# Shaping an antibody against a cyanobacterial YcfA family protein

The target, a YcfA family protein from Cyanobacteriota: MPRKIREFKAEIAREGFVYLPKRGKGSHERWQHPLIKKTLTISGKDGDDVPFYLEKQLTKLLIELQQLRENQE

The starting antibody Fv: VH: QVQLQQPGTELVKPGASVKLSCKASGYTFILYYMHWVKQRPGQGLEWIGHILPLTGNINYNEKFKRMATLTVDKSSSTAYMQLSSLTSEDSAVYYCARRELTGPVKMDYWGQGTSVTVSS VL: EIQMTQTTSSLSASLGDRVTISCRASQDVSDDLNWYQQKPDGTVKLLIYYADNLESGVPSRFSGSGSGTDYSLTISNLEQEDIATYFCQQHTVDPVTFGGGTKLEIK

The predicted pose of the binder on its target:
């Protein structure tokens, strides 16, 4: 059973992703971690299920982020 | 066969610190948040915080932020919680519980708990 | 912080009974509500997640219901092994909070 979009957004905010301001009335939200030049694009309402591909993207980005931090040491 | 192994008891003097362990096995340790929960005798459950071993990111309940410190050792798949400046109010059972990084938000497996007694 | 209230702290019932345990949130938790069972030996087990989803391996006599601020756990056909304390837990807003628990005893 997937988690909800609102829960996914709360988690990525805790992990340091920031919401990028919209330029219009689009339903998609863009979130970016300041150390990575990649974005997560989130579509759907806060009560919708998170699609599996978005969970896979988050996992990949968190692994990449951790590798970046270890190399900066 | 998921396991979260916690020591059964810890006896501690007032004002001292204790470091509680939670050794994980049977799953991919770094892909699960580790939560910590306090239960005083005959009382309900209080959430202390969680840590994601993958990133080291920690989220504390503000109530516990000044006395609890969460860490992990990825090489031994062990989560730790250090409790400092203990008083009798801190005598409780302390649980670790995991939550998958992805998927539904649920603490789907709990350790057996460590009973901490603070007495002179 | 969201306060979770289980008004009934102790409940007695007979084997075979249908038992309902209530949980009320101080504000809407949007079905972000889980139920846990704590056996007398301290063992804690997840029963229900997102208000009404049965965790794998949990007997089908357990069910959850409710929405908004009012939630319930129902045990149909009560068995001896159901002697435990039951906690609701919200995860909509940090900090995660639990109800005070409802201790279930067999008459």
């Amino acid at each position: 059973m997937p988690r909800k979009i609102r829960e996914f957004k709360a988690e990525i905010a805790r992990e340091g992703f920031v919401y990028l301001p919209k330029r219009g009335k689009g339903s998609h939200e863009r979130w970016q971690h300041p150390l990575i030049k990649k974005t997560l694009t989130i579509s759907g309402k806060d009560g919708d299920d998170v699609p599996f591909y978005l969970e896979k993207q988050l996992t990949k980005l968190l692994i990449e982020l951790q590798q970046l931090r270890e190399n900066q040491e | 066969q998921v396991q979260l192994q916690q020591p059964g008891t810890e006896l501690v003097k007032p004002g001292a610190s204790v470091k509680l362990s939670c050794k994980a096995s049977g799953y991919t340790f770094i892909l699960y948040y580790m939560h910590w929960v306090k239960q005083r005798p005959g009382q309900g459950l209080e959430w202390i915080g969680h840590i994601l071993p993958l990133t080291g990111n920690i989220n504390y309940n503000e109530k516990f932020k000044r006395m609890a410190t969460l860490t992990v050792d990825k090489s031994s798949s062990t989560a730790y919680m250090q409790l400092s400046s203990l008083t009798s109010e801190d005598s409780a059972v302390y649980y670790c519980a995991r939550r998958e990084l992805t998927g539904p938000v649920k603490m789907d497996y709990w350790g057996q708990g460590t009973s901490v007694t603070v007495s002179s | 912080e969201i306060q979770m209230t289980q008004t009934t702290s102790s409940l007695s019932a007979s084997l075979g009974d249908r038992v309902t345990i209530s949980c009320r949130a101080s504000q809407d938790v949007s079905d972000d509500l889980n139920w846990y069972q704590q056996k007398p030996d301290g063992t804690v087990k997840l029963l229900i997640y997102y208000a009404d989803n049965l965790e794998s391996g949990v007997p089908s006599r357990f069910s959850g219901s409710g929405s908004g601020t009012d939630y319930s756990l129902t045990i149909s056909n009560l068995e001896q092994e159901d002697i435990a304390t039951y906690f609701c837990q919200q995860h909509t807003v940090d900090p995660v909070t639990f109800g005070g628990g409802t201790k279930l005893e067999i008459k």

The site combines the target's N-terminal loop, a charged helical stretch from Arg6 to Glu15, and a helical surface from Glu55 to Glu70 that includes hydrophobic Leu62 and Ile63. Antibody residues are marked HC (heavy chain) or LC (light chain), and numbering is sequential along each chain.

All structures here are computed, and the binding outcomes are judged from those models rather than measured. Each candidate is built on and compared with the working design, the best so far.

## The HC loops and their LC neighbours

HC Leu101 packs against target Leu62 and hydrogen-bonds through its backbone to Arg3, while HC Thr102 rests on target Glu55. What's the verdict on isoleucine in place of Leu101 with leucine in place of Thr102?

Prediction: unfavourable, with weaker binding. No reliable pose emerges. Branching nearer the backbone or losing a hydroxyl beside glutamate could each be responsible.

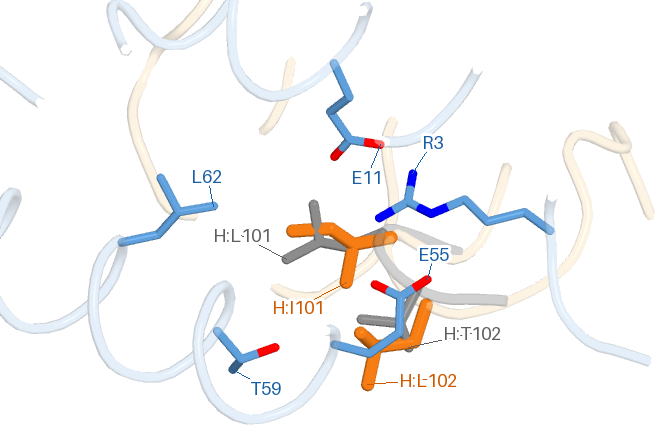
HC Leu101Ile and Thr102Leu, overlaid on the earlier pose near target Arg3, Glu55 and Leu62, with old side chains gray, new ones orange and target residues blue. Throughout, dashed lines are the polar contacts of just the one model drawn; the text counts only contacts that most of the models share.

HC Pro104 touches target Met1, and LC Asp32 forms a salt bridge with target Arg6 near Glu7. Is binding preserved with glycine in place of Pro104 and tyrosine in place of Asp32?

Prediction: no, it's reduced. The placement is uncertain. Glycine may loosen the loop, and tyrosine cannot form the salt bridge.

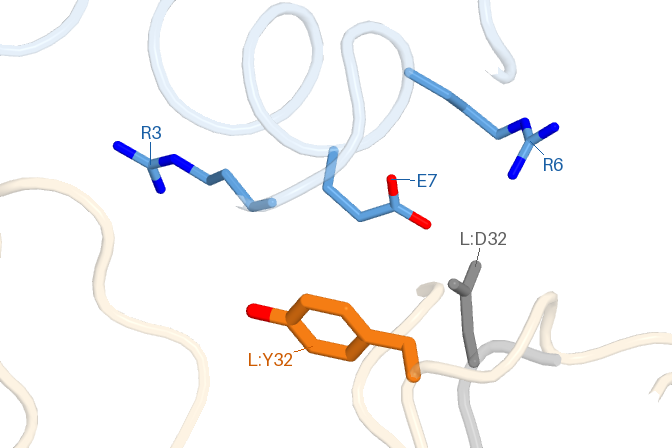
LC Asp32Tyr with target Arg3, Arg6 and Glu7.

LC Asn53 also touches target Met1. Claim: aspartate in place of Asn53, with methionine in place of HC Leu101, the Leu62 contact, makes a better binder. Agree or disagree?

Prediction: disagree; it binds worse. Without a dependable model, neither the added charge nor the more flexible side chain can be singled out.

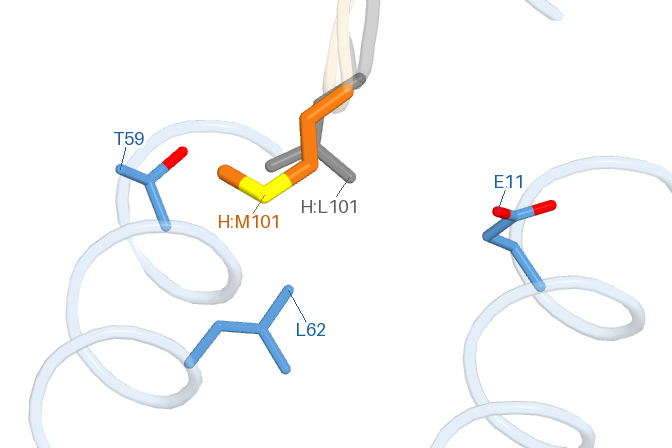
HC Leu101Met with target Glu11, Thr59 and Leu62.

HC Leu52 grazes target Glu15 and Leu62, and the backbone of HC Gly103 hydrogen-bonds to target Glu55. Would arginine in place of Leu52 and threonine in place of Gly103 strengthen the grip?

Prediction: no, the grip weakens. The pose is unresolved; either larger residue might crowd the interface.

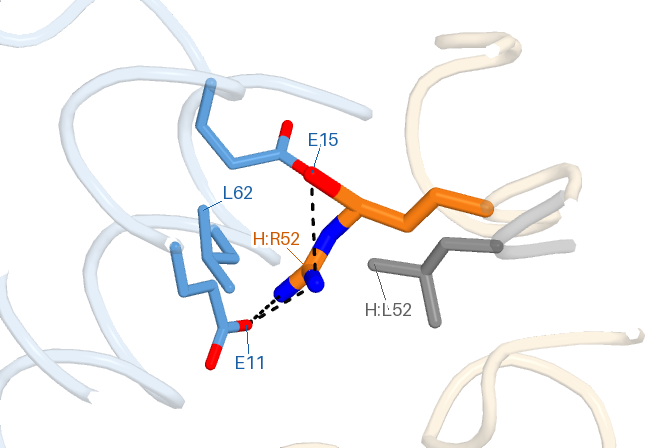
HC Leu52Arg with target Glu11, Glu15 and Leu62.

HC Leu54 covers target Leu62 and Ile63. HC Arg99 pairs with target Glu11 but lies near positive Arg3 and Arg14. What's the verdict on lysine in place of Leu54 with alanine in place of Arg99?

Prediction: unfavourable; binding falls. No convincing complex forms, perhaps because a charge meets a hydrophobic patch while a salt bridge disappears.

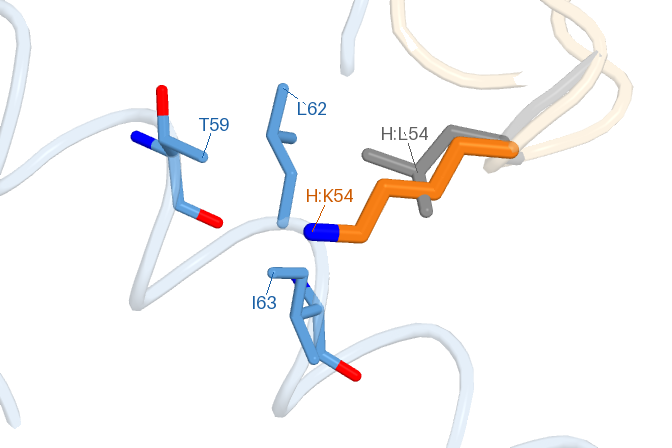
HC Leu54Lys, overlaid on the earlier pose near target Thr59, Leu62 and Ile63.

HC Val105 only brushes target Arg3 and Glu7. Is binding preserved with isoleucine in place of Val105?

Prediction: no, it's reduced. One extra carbon leaves the pose uncertain, which such light contacts do not explain.

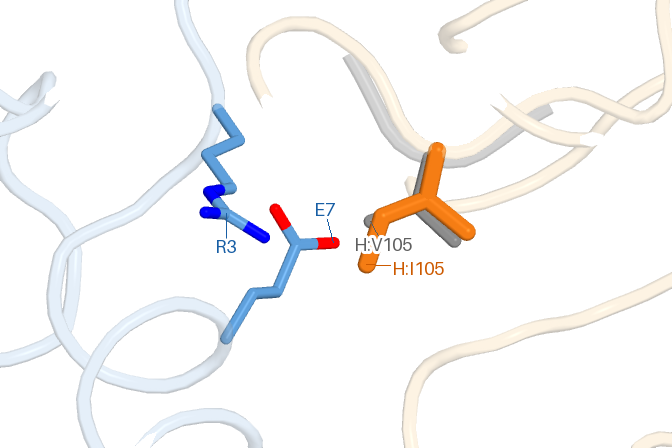
HC Val105Ile with target Arg3 and Glu7.

Claim: tryptophan in place of HC Leu54, over target Leu62 and Ile63, and leucine in place of LC Asp32, the partner of target Arg6, improve binding. Agree or disagree?

Prediction: disagree; it binds worse. There is no trustworthy pose. The ring may be too bulky, or the lost charge may matter.

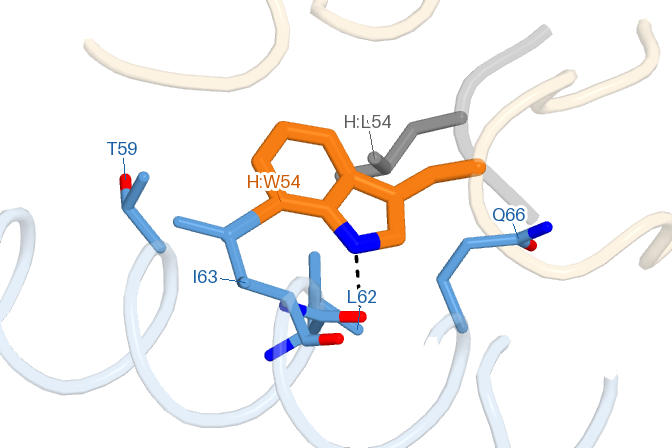
HC Leu54Trp with target Leu62, Ile63 and Gln66.

HC Asn57 hydrogen-bonds to the backbone of target Arg14 and leans on Glu15. Would tryptophan in place of Asn57 strengthen the grip?

Prediction: no, it weakens the grip. The antibody finds no clear placement, suggesting that this polar spot suits something smaller.

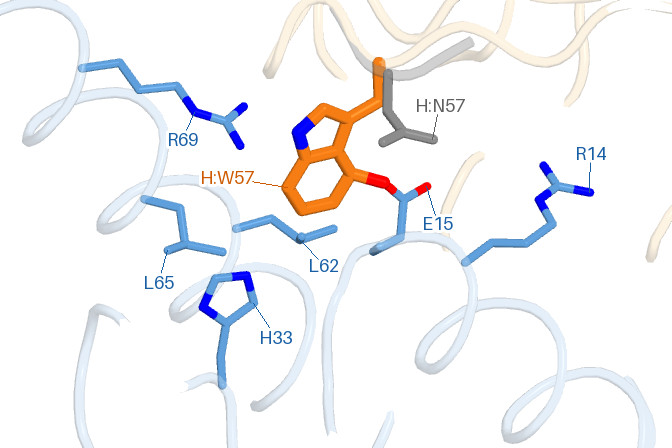
HC Asn57Trp with target Arg14, Glu15 and Leu62.

## Around the target's N-terminal end

LC Thr92 has no steady contact with the target. What's the verdict on arginine in place of Thr92?

Prediction: favourable, and binding improves greatly. The arginine packs against target Arg6 despite their like charges. Arginines can stack their flat ends, and nearby LC Asp32 may offset the repulsion. This candidate becomes the working design.

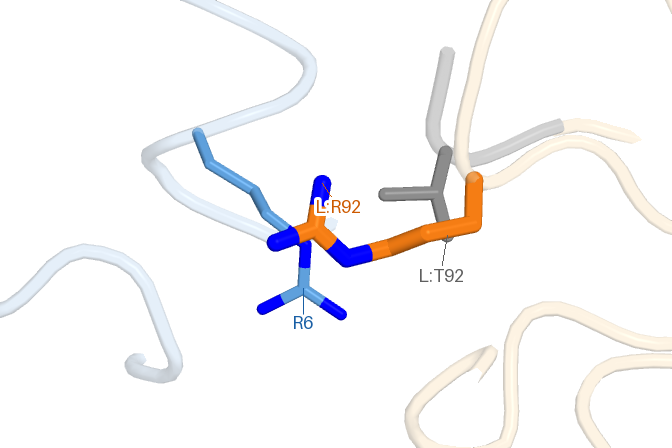
LC Thr92Arg with target Arg6.

HC Tyr32 makes no lasting target contact, while HC Pro104 sits against target Met1. Is binding preserved with asparagine in place of Tyr32 and alanine in place of Pro104?

Prediction: preserved and improved. Ala104 keeps the packing and adds a backbone-to-backbone hydrogen bond with Met1, which now packs against LC Tyr49 instead of LC Tyr50. Asn32 makes no steady contact. Freeing the backbone from proline's ring plausibly helps, though the substitutions are not tested separately. Both are carried forward.

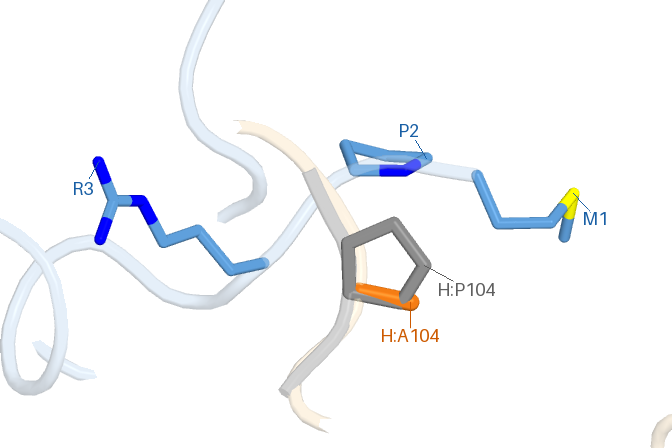
HC Pro104Ala with target Met1, Pro2 and Arg3.

LC Asp32 now pairs with target Lys4 as well as Arg6, and HC Leu101 still meets target Arg3 and Leu62. Claim: glutamine in place of Leu101 and tyrosine in place of Asp32 make a better binder. Agree or disagree?

Prediction: disagree; it binds far worse. No credible pose remains. Losing hydrophobic packing, the salt bridges, or both could account for it.

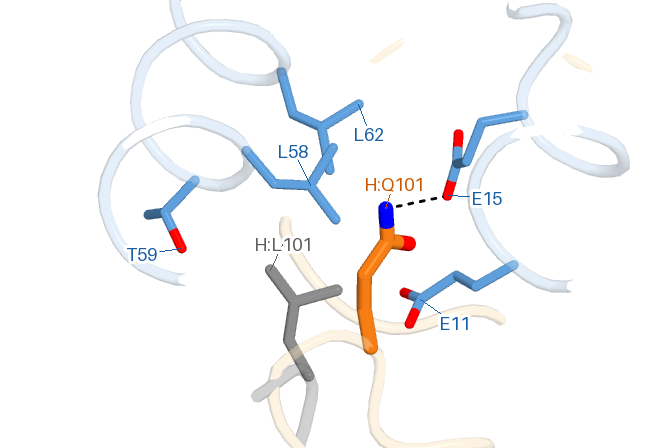
HC Leu101Gln with target Leu58, Thr59 and Leu62.

HC Ala104 holds target Met1 through packing and a backbone hydrogen bond. Would arginine in place of Ala104 strengthen the grip?

Prediction: no, it weakens sharply. Arginine still touches Met1 and bonds to its backbone, but the bond between the two backbones is gone. A long, positive side chain probably suits this already positive region poorly.

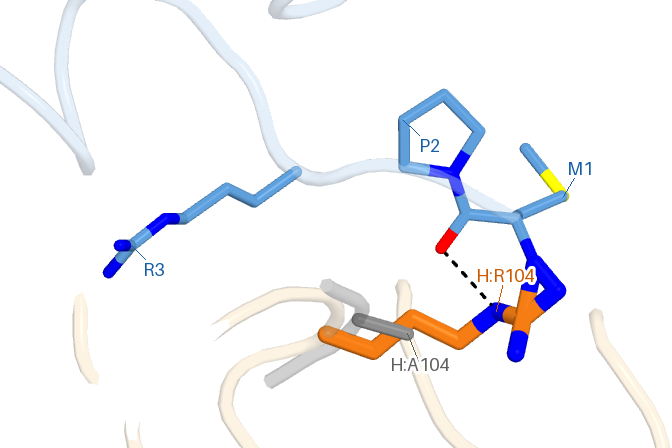
HC Ala104Arg with target Met1, Pro2 and Arg3.

HC Arg99 remains near target Arg3 and Arg14, and HC Leu101 against target Leu62. What's the verdict on aspartate in place of Arg99 with methionine in place of Leu101?

Prediction: unfavourable, with much weaker binding. The pose becomes unreliable. Aspartate might be repelled by target Glu11, but the methionine could equally be at fault.

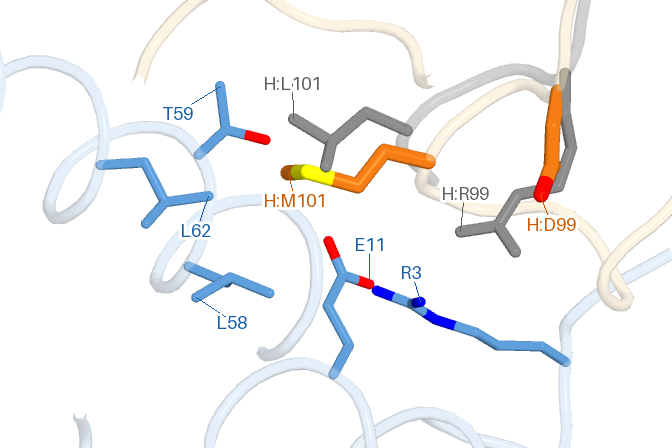
HC Arg99Asp and Leu101Met with target Arg3, Glu11 and Leu62.

## HC CDR2 and the CDR3 loops

HC Asn57 contacts the backbone of target Arg14 and rests on Glu15; LC Val96 has no steady target contact. Is binding preserved with threonine in place of Asn57 and proline in place of Val96?

Prediction: preserved and improved. Thr57 packs against both target residues and hydrogen-bonds to Glu15, and LC Asp32 gains packing with target Lys4. Pro96 makes no steady contact but may stiffen its loop, so the credit cannot be divided. Both join the working design.

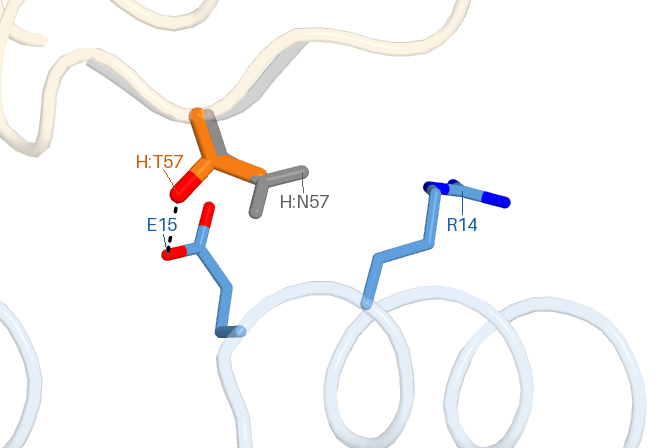
HC Asn57Thr with target Arg14 and Glu15.

Claim: phenylalanine in place of HC Ala104, the partner of target Met1, makes a better binder. Agree or disagree?

Prediction: disagree; it binds much worse. Phe104 keeps the backbone bond and reaches target Pro2, and LC Tyr50 gains contact with target Lys4. However, HC Gly103 loses its bond to target Glu55, LC Ser30 its bond to Lys4, and LC Asp32 its packing there. The ring seems to displace its surroundings.

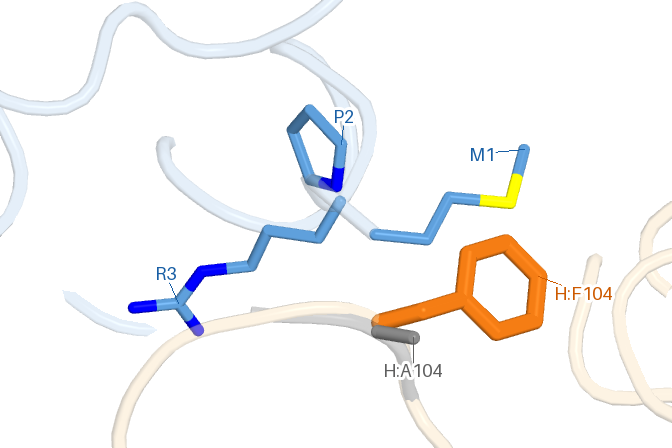
HC Ala104Phe with target Met1, Pro2 and Arg3.

LC His91 hydrogen-bonds to target Glu7. Would lysine in place of His91 strengthen the grip?

Prediction: no, binding stays roughly where it was. Lysine forms a salt bridge with Glu7 and HC Val105 packs against target Arg3, but LC Ser30 and Asp32 lose their hold on target Lys4. Gains and losses appear to cancel, and histidine stays.

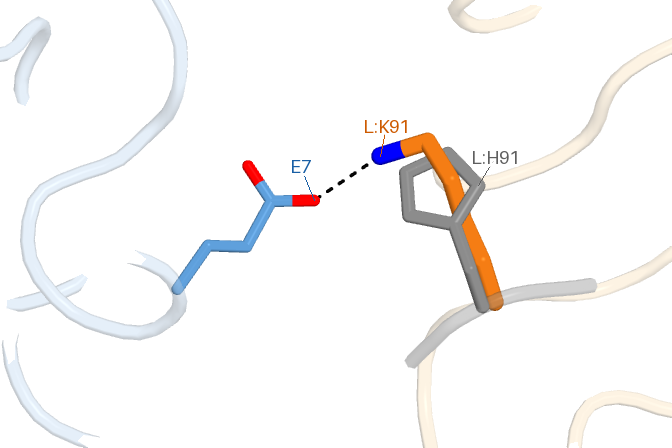
LC His91Lys with target Glu7.

HC Leu54 now lies against target Leu62, Ile63 and Gln66. What's the verdict on serine in place of Leu54?

Prediction: unfavourable, with far weaker binding. No dependable pose is found. Small, polar serine probably leaves the hydrophobic patch uncovered.

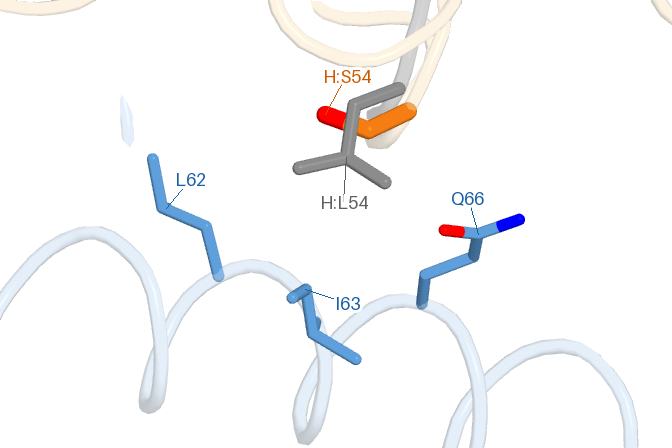
HC Leu54Ser with target Leu62, Ile63 and Gln66.

Is binding preserved with methionine in place of HC Leu54, against the same target residues?

Prediction: no, it's greatly reduced. Methionine still touches Leu62, Ile63 and Gln66, so the contacts alone do not explain the drop. Leucine's branched, less flexible shape may fit better.

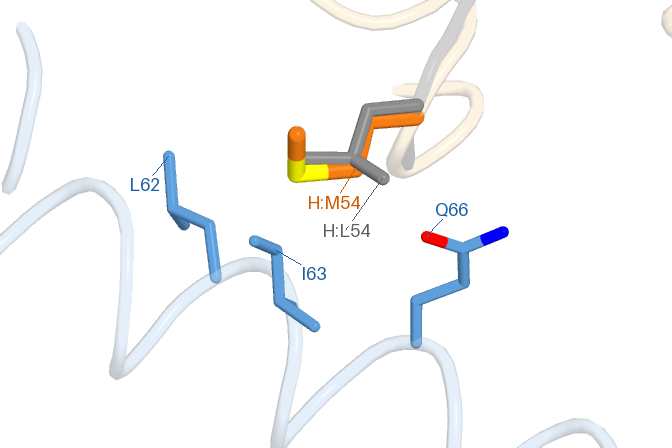
HC Leu54Met with target Leu62, Ile63 and Gln66.

## What this target asks of a binder

The best design carries HC Asn32, Thr57 and Ala104 with LC Arg92 and Pro96. Its modelled interface is confident, and it is predicted to bind far better than the starting antibody.

Its sequence: VH: QVQLQQPGTELVKPGASVKLSCKASGYTFILNYMHWVKQRPGQGLEWIGHILPLTGTINYNEKFKRMATLTVDKSSSTAYMQLSSLTSEDSAVYYCARRELTGAVKMDYWGQGTSVTVSS VL: EIQMTQTTSSLSASLGDRVTISCRASQDVSDDLNWYQQKPDGTVKLLIYYADNLESGVPSRFSGSGSGTDYSLTISNLEQEDIATYFCQQHRVDPPTFGGGTKLEIK

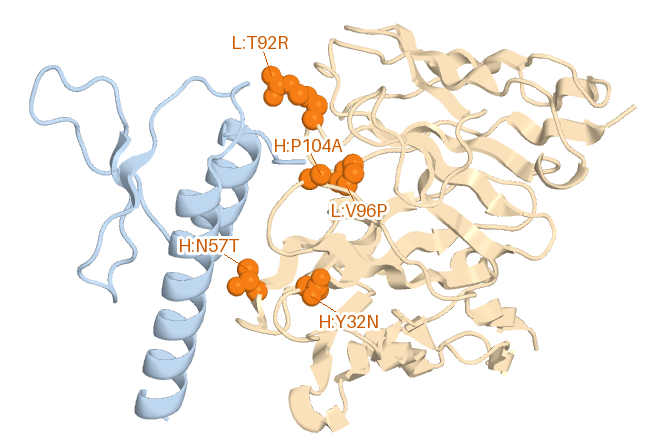
The whole final complex, with the target pale blue, the antibody pale orange and side chains that differ from the start as orange spheres.

The predictions favor leucine at HC 54, over target Leu62 and Ile63. They also support keeping HC Leu101 against target Thr59 and Leu62, although it is only ever replaced alongside another substitution. At target Met1 they favor a small residue at HC 104 with a backbone free to hydrogen-bond, and at target Arg14 and Glu15 a compact polar one such as HC Thr57.

The charged helix takes a mixed set of partners. LC Arg92 against target Arg6 is the only improvement traced to a single substitution. LC Asp32 pairs with target Lys4 and Arg6, and histidine or lysine at LC 91 serves target Glu7. HC Tyr33 and Thr55 hydrogen-bond to target Glu11 and Glu15, while LC Asp94 and HC Lys74 form salt bridges with target Arg14 and Glu70.

The models argue against bulk at HC 57 and 104, enlarging HC Val105, and exchanging HC Leu54 even for another hydrophobic residue. More tentatively, they discourage removing the charge of LC Asp32 or replacing HC Arg99.